Mutating a minibinder against a Thermoanaerobacter HEPN domain

The target is a HEPN domain-containing protein from Thermoanaerobacter. Its site combines a helical surface, where hydrophobic side chains lie among charged ones, with a neighbouring lysine-bearing loop.

Target sequence: MYDTVAFHCQQAVEKYLKGYLIFYGSSIKKTHDLTVLCNMCTNYNEGFKDFFDDCKFLTVFYNEIKYPPAETYEEVTKEEAQKAFEIAQKIRGFVLEQINS

Starting minibinder, 92 residues: EESARDIRDNLSGLFVLIIENEGASPELDELMKLFEPVDRELDEEDDEEDRERAREKIREIALALLRVLESDPNPNRKMVDAIRRFIDIDFA

Folding the sequences together gives this model.
Amino acid sequence: MYDTVAFHCQQAVEKYLKGYLIFYGSSIKKTHDLTVLCNMCTNYNEGFKDFFDDCKFLTVFYNEIKYPPAETYEEVTKEEAQKAFEIAQKIRGFVLEQINS
Amino acid sequence: EESARDIRDNLSGLFVLIIENEGASPELDELMKLFEPVDRELDEEDDEEDRERAREKIREIALALLRVLESDPNPNRKMVDAIRRFIDIDFA
């Protein structure tokens, strides 16, 4: 299902950004809002500013534990899932590049 | 407020970065399984003893992860330092 893919992409980016922040010594309060995490990352590398709109897009797909998908309306389109996947791969690559530089 | 859930979540983020950067291994896969009992204890969230046990287990996972990285003949120093800081800040 496309909403499962999009949720997975949001979760992956959340972990990449949290891992990045911990790698550089930040203290993180619990949040699933990727724009908050992305903004914190800019304190270490201004290049994260380029991902703010991407993070805003992805944060929409976060779900807390919910009933089966049939009760979660607002279908995620194939195009949205593909965009979410591309964003996740892009941010993953940027984060890995930074921690290896 | 420095809750065991926050510490567990933060260690998970570091763990994901290590796997993505270094690649999976049998040692890392075994450590990943140790999060299951931690998550079970945190879901119970009944009292301070459960939270203390979860926190101790998270510390043990972090220490084990550090040993795995340090066993590499050419360890990633920045990653080792990050795990050491994580342990010092959250468990000092």

All structures and binding outcomes here are computed predictions, not measurements. Binder helix 1 lies across the target's E14 to F23 stretch and reaches a second helical stretch, R92 to N100. Binder helix 4 gathers around target F23. Each round mutates the current lead, meaning the best design so far, and is compared with it.

Round 1. D9->L replaces a helix 1 aspartate that forms a salt bridge with target K18 and sits near the like charge of target E14. In silico, the variant's affinity falls far below that of the starting design. No reliable pose emerges. Leucine removes the repulsion but also the salt bridge, and a hydrophobic group probably suits this charged patch poorly. D9 stays.

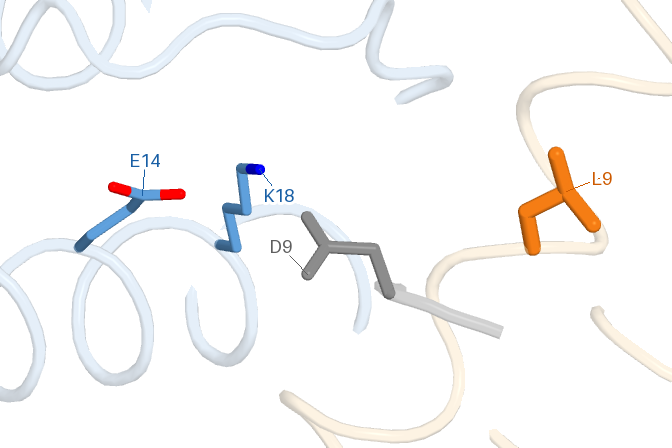
D9->L overlaid on the earlier pose, with the old side chain gray, the new one orange, and target E14 and K18 blue. Here and below, any dashes link polar atoms that lie close in one sampled model; the text follows the consensus of the predictions, so the two can differ.

Round 2. D9->Q/L14->H neutralizes the same aspartate and changes a helix 1 leucine that rests against target I22 and F23. The predicted verdict is a heavy loss. The variant cannot be placed with confidence. Losing the charge at position 9 or putting a polar ring on a hydrophobic patch could each be responsible, and neither mutation is kept.

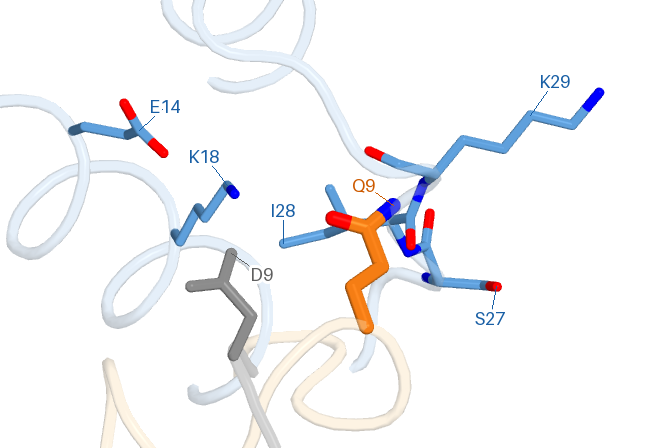
D9->Q overlaid on the earlier pose, near target E14, K18 and S27 to K29.

Round 3. D6->Y/V16->Y puts two tyrosines on helix 1, where D6 grazes target K30 and V16 sits against target K15 and Y16. Introducing the pair sharply decreases predicted affinity. The binding geometry is left uncertain. Tyrosine may be too large for the valine's space, or an acid may be preferred near the loop's lysines. Both mutations are dropped.

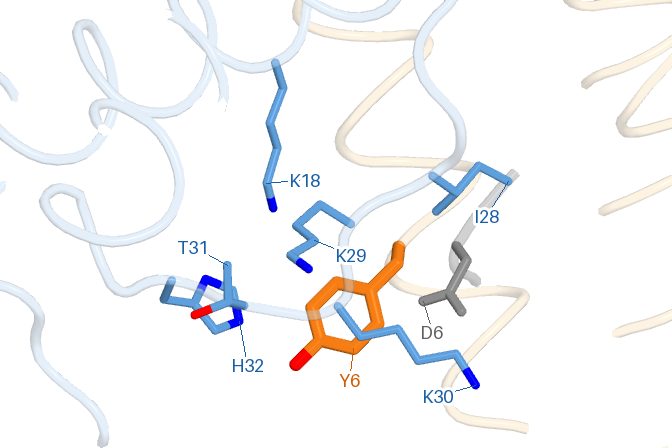
D6->Y with target K18 and I28 to H32.

Round 4. L14->E/E20->D changes the leucine on target I22 and F23, along with a helix 1 glutamate that touches target Y16 and L96 and pairs with target R92. The prediction is that these mutations will lower binding greatly. There is no dependable pose to inspect. A charge on the hydrophobic patch is plausibly costly, and the shorter aspartate may fall short of the arginine. The starting design remains the current lead.

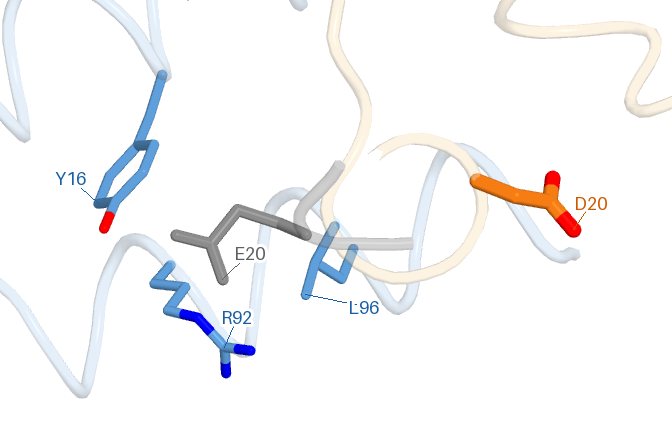
E20->D overlaid on the earlier pose, with target Y16, R92 and L96.

Round 5. E2->Y alters a loop residue near the binder's N terminus that has no steady contact with the target. Modelled binding improves over the current lead. Y2 lies against target I28 and K30. Elsewhere, binder N10 gains a hydrogen bond to the backbone of target K29, and binder F86 meets target I28. The ring likely helps secure the loop by covering the isoleucine and the lysine's hydrocarbon stem. Y2 is carried forward.

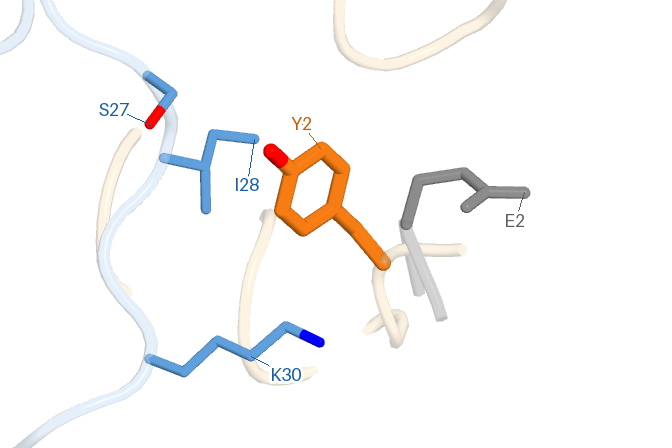
E2->Y with target S27, I28 and K30.

Round 6. L17->Q changes a helix 1 leucine nestled among target Y16, G19, V95 and I99. Predicted binding strength is far lower than for the current lead. No convincing complex results. Glycine has no side chain, so target G19 probably leaves a hollow that leucine fills, and an amide buried there may lack hydrogen-bond partners. L17 stays.

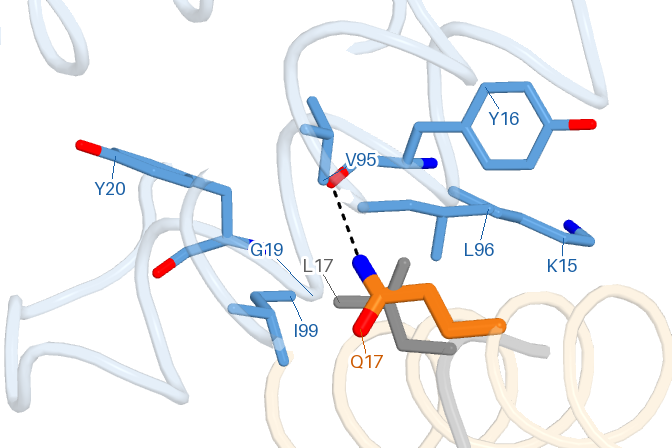
L17->Q among target Y16, G19, Y20, V95, L96 and I99.

Round 7. L17->I swaps that leucine, with the same four neighbours, for its isomer. In silico, affinity is about on par with the current lead. I17 keeps target Y16, G19 and I99 but no longer reaches V95. Binder L14 picks up target F23, while binder R8 comes near the like charge of target K15. Together with round 6, this suggests that hydrophobicity matters more here than exact branching. The current lead keeps L17.

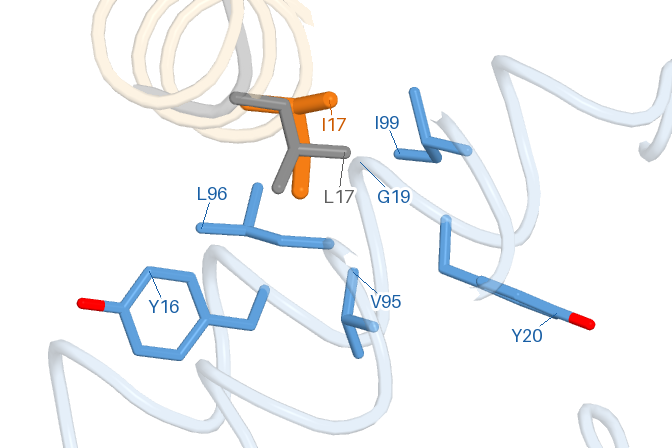
L17->I among target Y16, G19, V95 and I99.

Round 8. A82->S/R85->M changes two helix 4 residues: A82 touches target F23, and R85 hydrogen-bonds to the backbone of target I22 and F23. The computed verdict is a large loss. The pose is unresolved. Methionine cannot replace the arginine's hydrogen bonds, and serine brings a hydroxyl to a nonpolar contact, so either could be at fault. Neither is retained.

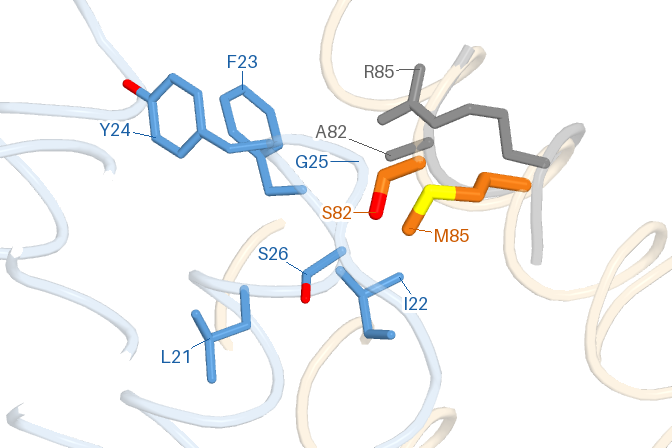
A82->S/R85->M overlaid on the earlier pose, along target L21 to S26.

Round 9. K78->F replaces a helix 4 lysine that lies against target F23. Introducing the ring strongly decreases expected affinity. With no trustworthy pose, contacts cannot explain the result. One possibility is that a flexible chain fits beside target F23 where a rigid ring does not. K78 stays.

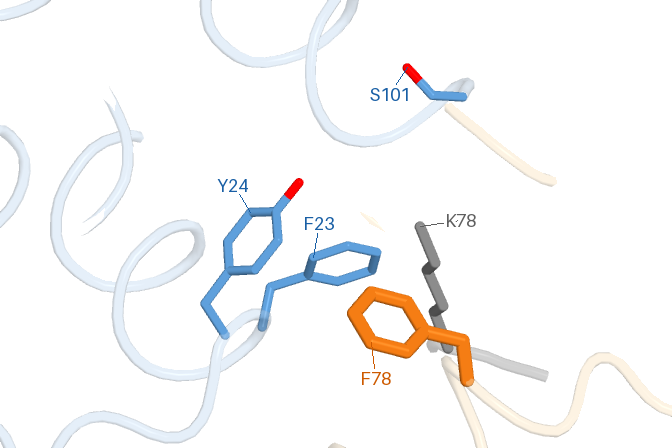
K78->F with target F23, Y24 and S101.

Round 10. N21->I changes a helix 1 asparagine that touches target I99 and hydrogen-bonds to target N100. The mutation is predicted to raise binding. I21 keeps the contact with target I99 and gives up the hydrogen bond. Binder E20 gains a hydrogen bond to target Y16, while binder L17 loses target V95. A nonpolar partner for I99 appears to be worth more than the polar link. I21 joins Y2 in the current lead.

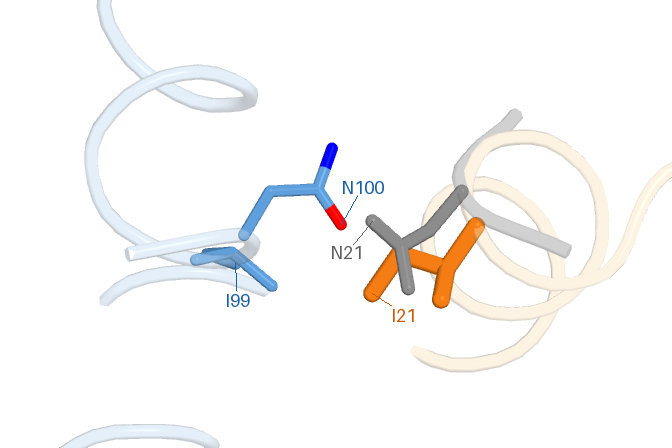
N21->I with target I99 and N100.

Round 11. D6->E lengthens by one methylene a helix 1 acid that now rests on target K30. Modelled binding deteriorates steeply versus the current lead. E6 touches target K29 and K30 and bonds to the K30 backbone, and binder K78 bonds to the backbone of target S101. However, binder Y2 trades target K30 for S27, and binder N10 and R85 lose their hydrogen bonds to the backbone of target K29 and I22, respectively. The longer chain seems to make its own contacts at its neighbours' expense. D6 stays.

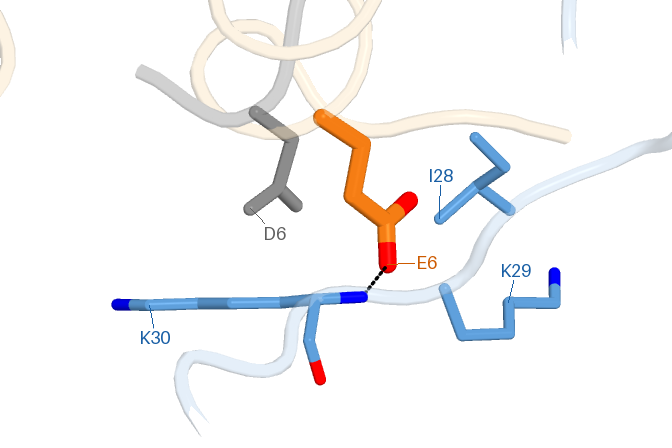
D6->E with target I28, K29 and K30.

Round 12. S12->T/M79->Y enlarges a helix 1 serine next to target K15 and a helix 4 methionine on target F23. Computed binding strength is much lower than for the current lead. Both new residues keep those partners, but helix 1 contacts are reshuffled. Binder L14, L17 and I21 gain target F23, V95 and L96, respectively, while binder N10 loses target I22, V16 loses target K15, and E20 loses its hydrogen bond to target Y16. Added bulk may shift the helix, though neither mutation can be singled out. Both are dropped.

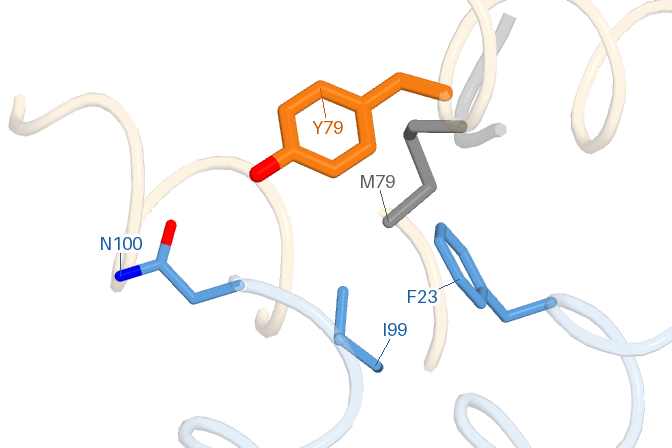
M79->Y with target F23, I99 and N100.

Round 13. I21->F puts an aromatic ring in place of the isoleucine on target I99. In silico, affinity declines markedly relative to the current lead. F21 touches target I99 and N100, and binder L17 regains target V95, so the contacts alone do not explain the drop. Since isoleucine outranks both asparagine and phenylalanine, the position probably favors a compact hydrophobic group. I21 stays.

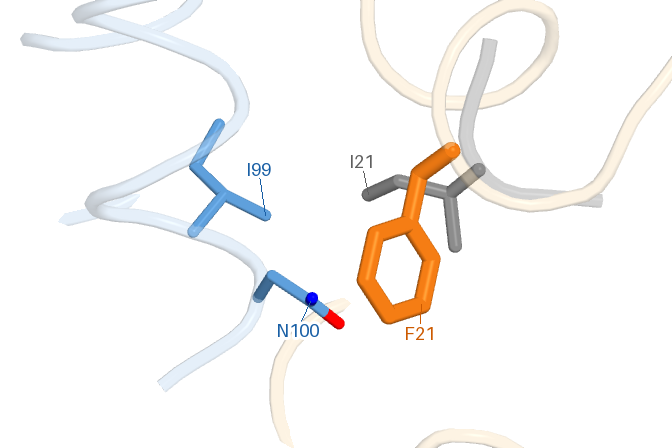
I21->F with target I99 and N100.

Round 14. L14->Y/E20->W places two large aromatics on helix 1. L14 touches target I22, while E20 hydrogen-bonds to target Y16, forms a salt bridge with target R92 and leans on target L96. The predicted verdict is a severe loss. No pose is well supported. Tryptophan cannot form the salt bridge and tyrosine may crowd the helix, but their effects are not separable. The current lead is unchanged.

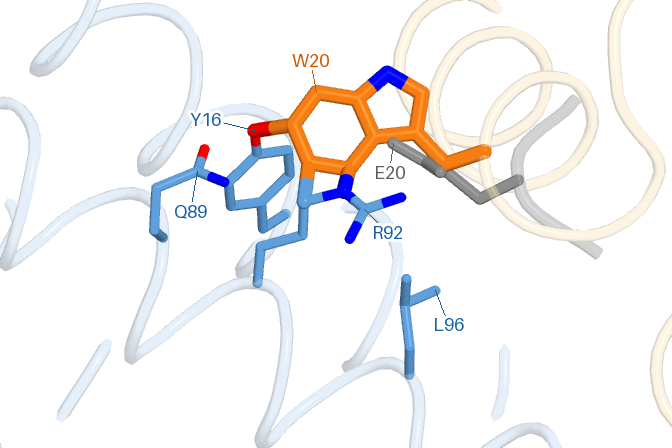
E20->W with target Y16, Q89, R92 and L96.

Round 15. A24->Q/I83->L alters a binder loop residue and a helix 4 residue, neither in steady contact with the target. Introducing the pair increases predicted affinity. Neither new side chain engages the target, and binder E20 loses its hydrogen bond to target Y16. The contacts offer no explanation, although an effect on the binder's own fold is conceivable. Both mutations are carried forward.

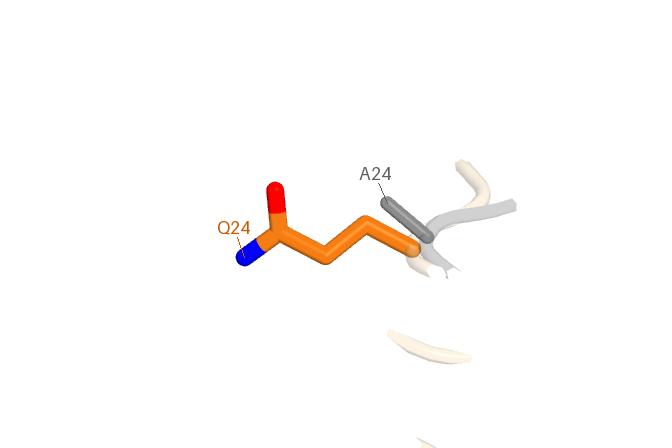
A24->Q, with no target residue near enough to draw.

Round 16. A82->L enlarges the helix 4 alanine facing target F23. The prediction is that leucine will lower binding substantially. L82 still touches target F23, but binder R85 loses its hydrogen bonds to the backbone of target I22 and F23, and binder N76 loses one to the backbone of target I99. The larger side chain likely props helix 4 away from the surface. A82 stays.

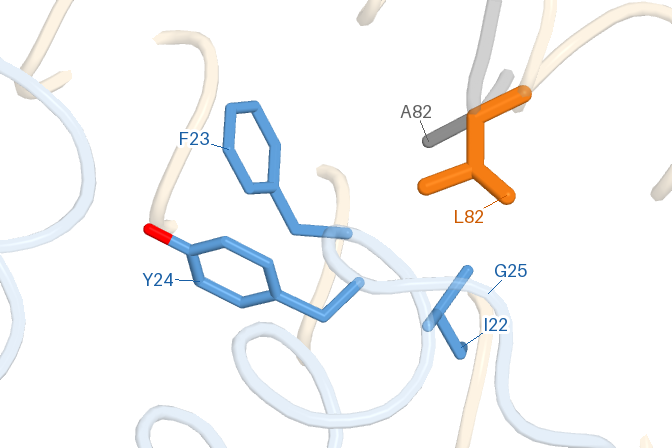
A82->L with target I22, F23, Y24 and G25.

Round 17. I89->E/D90->V changes adjacent helix 4 residues: I89 has no steady target contact, and D90 lies against target I28. Modelled binding improves over the current lead. E89 touches target S27 and hydrogen-bonds to the backbone of target I28, while V90 meets that isoleucine's side chain. Binder N76 loses its bond to the backbone of target I99. The pair plausibly matches the loop better, with an acceptor for its backbone and a nonpolar group for its side chain, though neither mutation is tested alone. Both are kept.

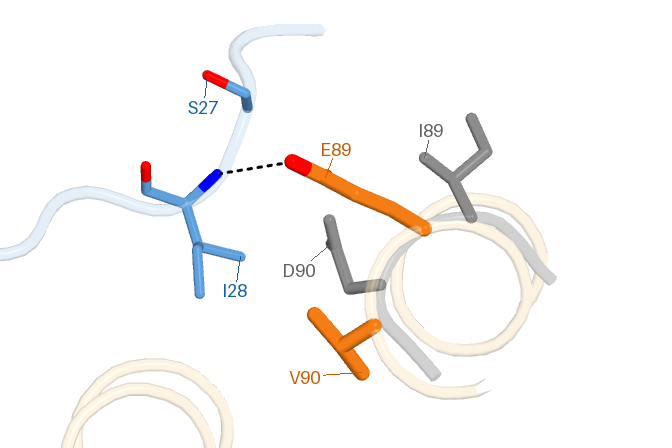
I89->E/D90->V with target S27 and I28.

The best design overall carries E2->Y/N21->I/A24->Q/I83->L/I89->E/D90->V. It is predicted to bind far better than the starting design, and its interface is modelled with confidence.

Final sequence: EYSARDIRDNLSGLFVLIIEIEGQSPELDELMKLFEPVDRELDEEDDEEDRERAREKIREIALALLRVLESDPNPNRKMVDALRRFIDEVFA

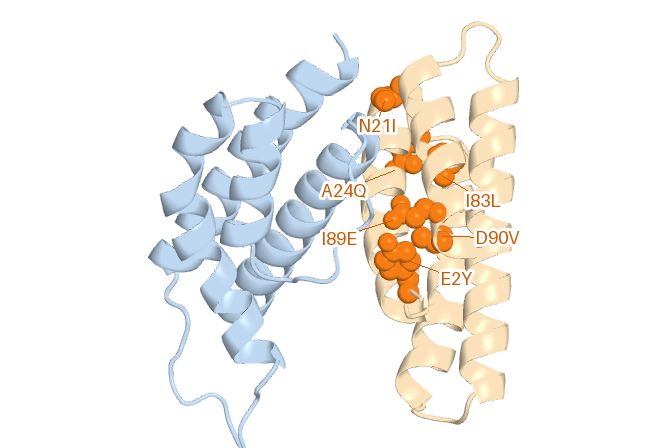
The final complex, with the target pale blue, the binder pale orange, and side chains that differ from the start as orange spheres.

For this target, the predictions favor a hydrophobic stripe of moderately sized side chains on binder helix 1: L14 on target I22, V16 on target K15 and Y16, leucine or isoleucine at 17 over target G19, and isoleucine at 21 on target I99. Glutamine at 17 and phenylalanine at 21 are strongly disfavored. Acids flank the stripe, with a short D6 beside target K30, D9 at the charged patch, and E20 paired with target R92. The evidence for positions 14, 16 and 20 comes only from paired mutations, and the starting salt bridge from D9 to target K18 is absent from the final model.

Around target F23, the predictions favor keeping binder K78 and M79, a small alanine at 82, and R85 to bond with the target backbone. Every variant that adds a ring or extra bulk here fares much worse. The target's S27 to K30 loop is more receptive, taking an aromatic at binder position 2, backbone hydrogen bonds from binder N10 and E89, and nonpolar cover for I28 from binder F86 and V90. Throughout, the models argue against enlarging a side chain when doing so costs its neighbours their hydrogen bonds to the target backbone.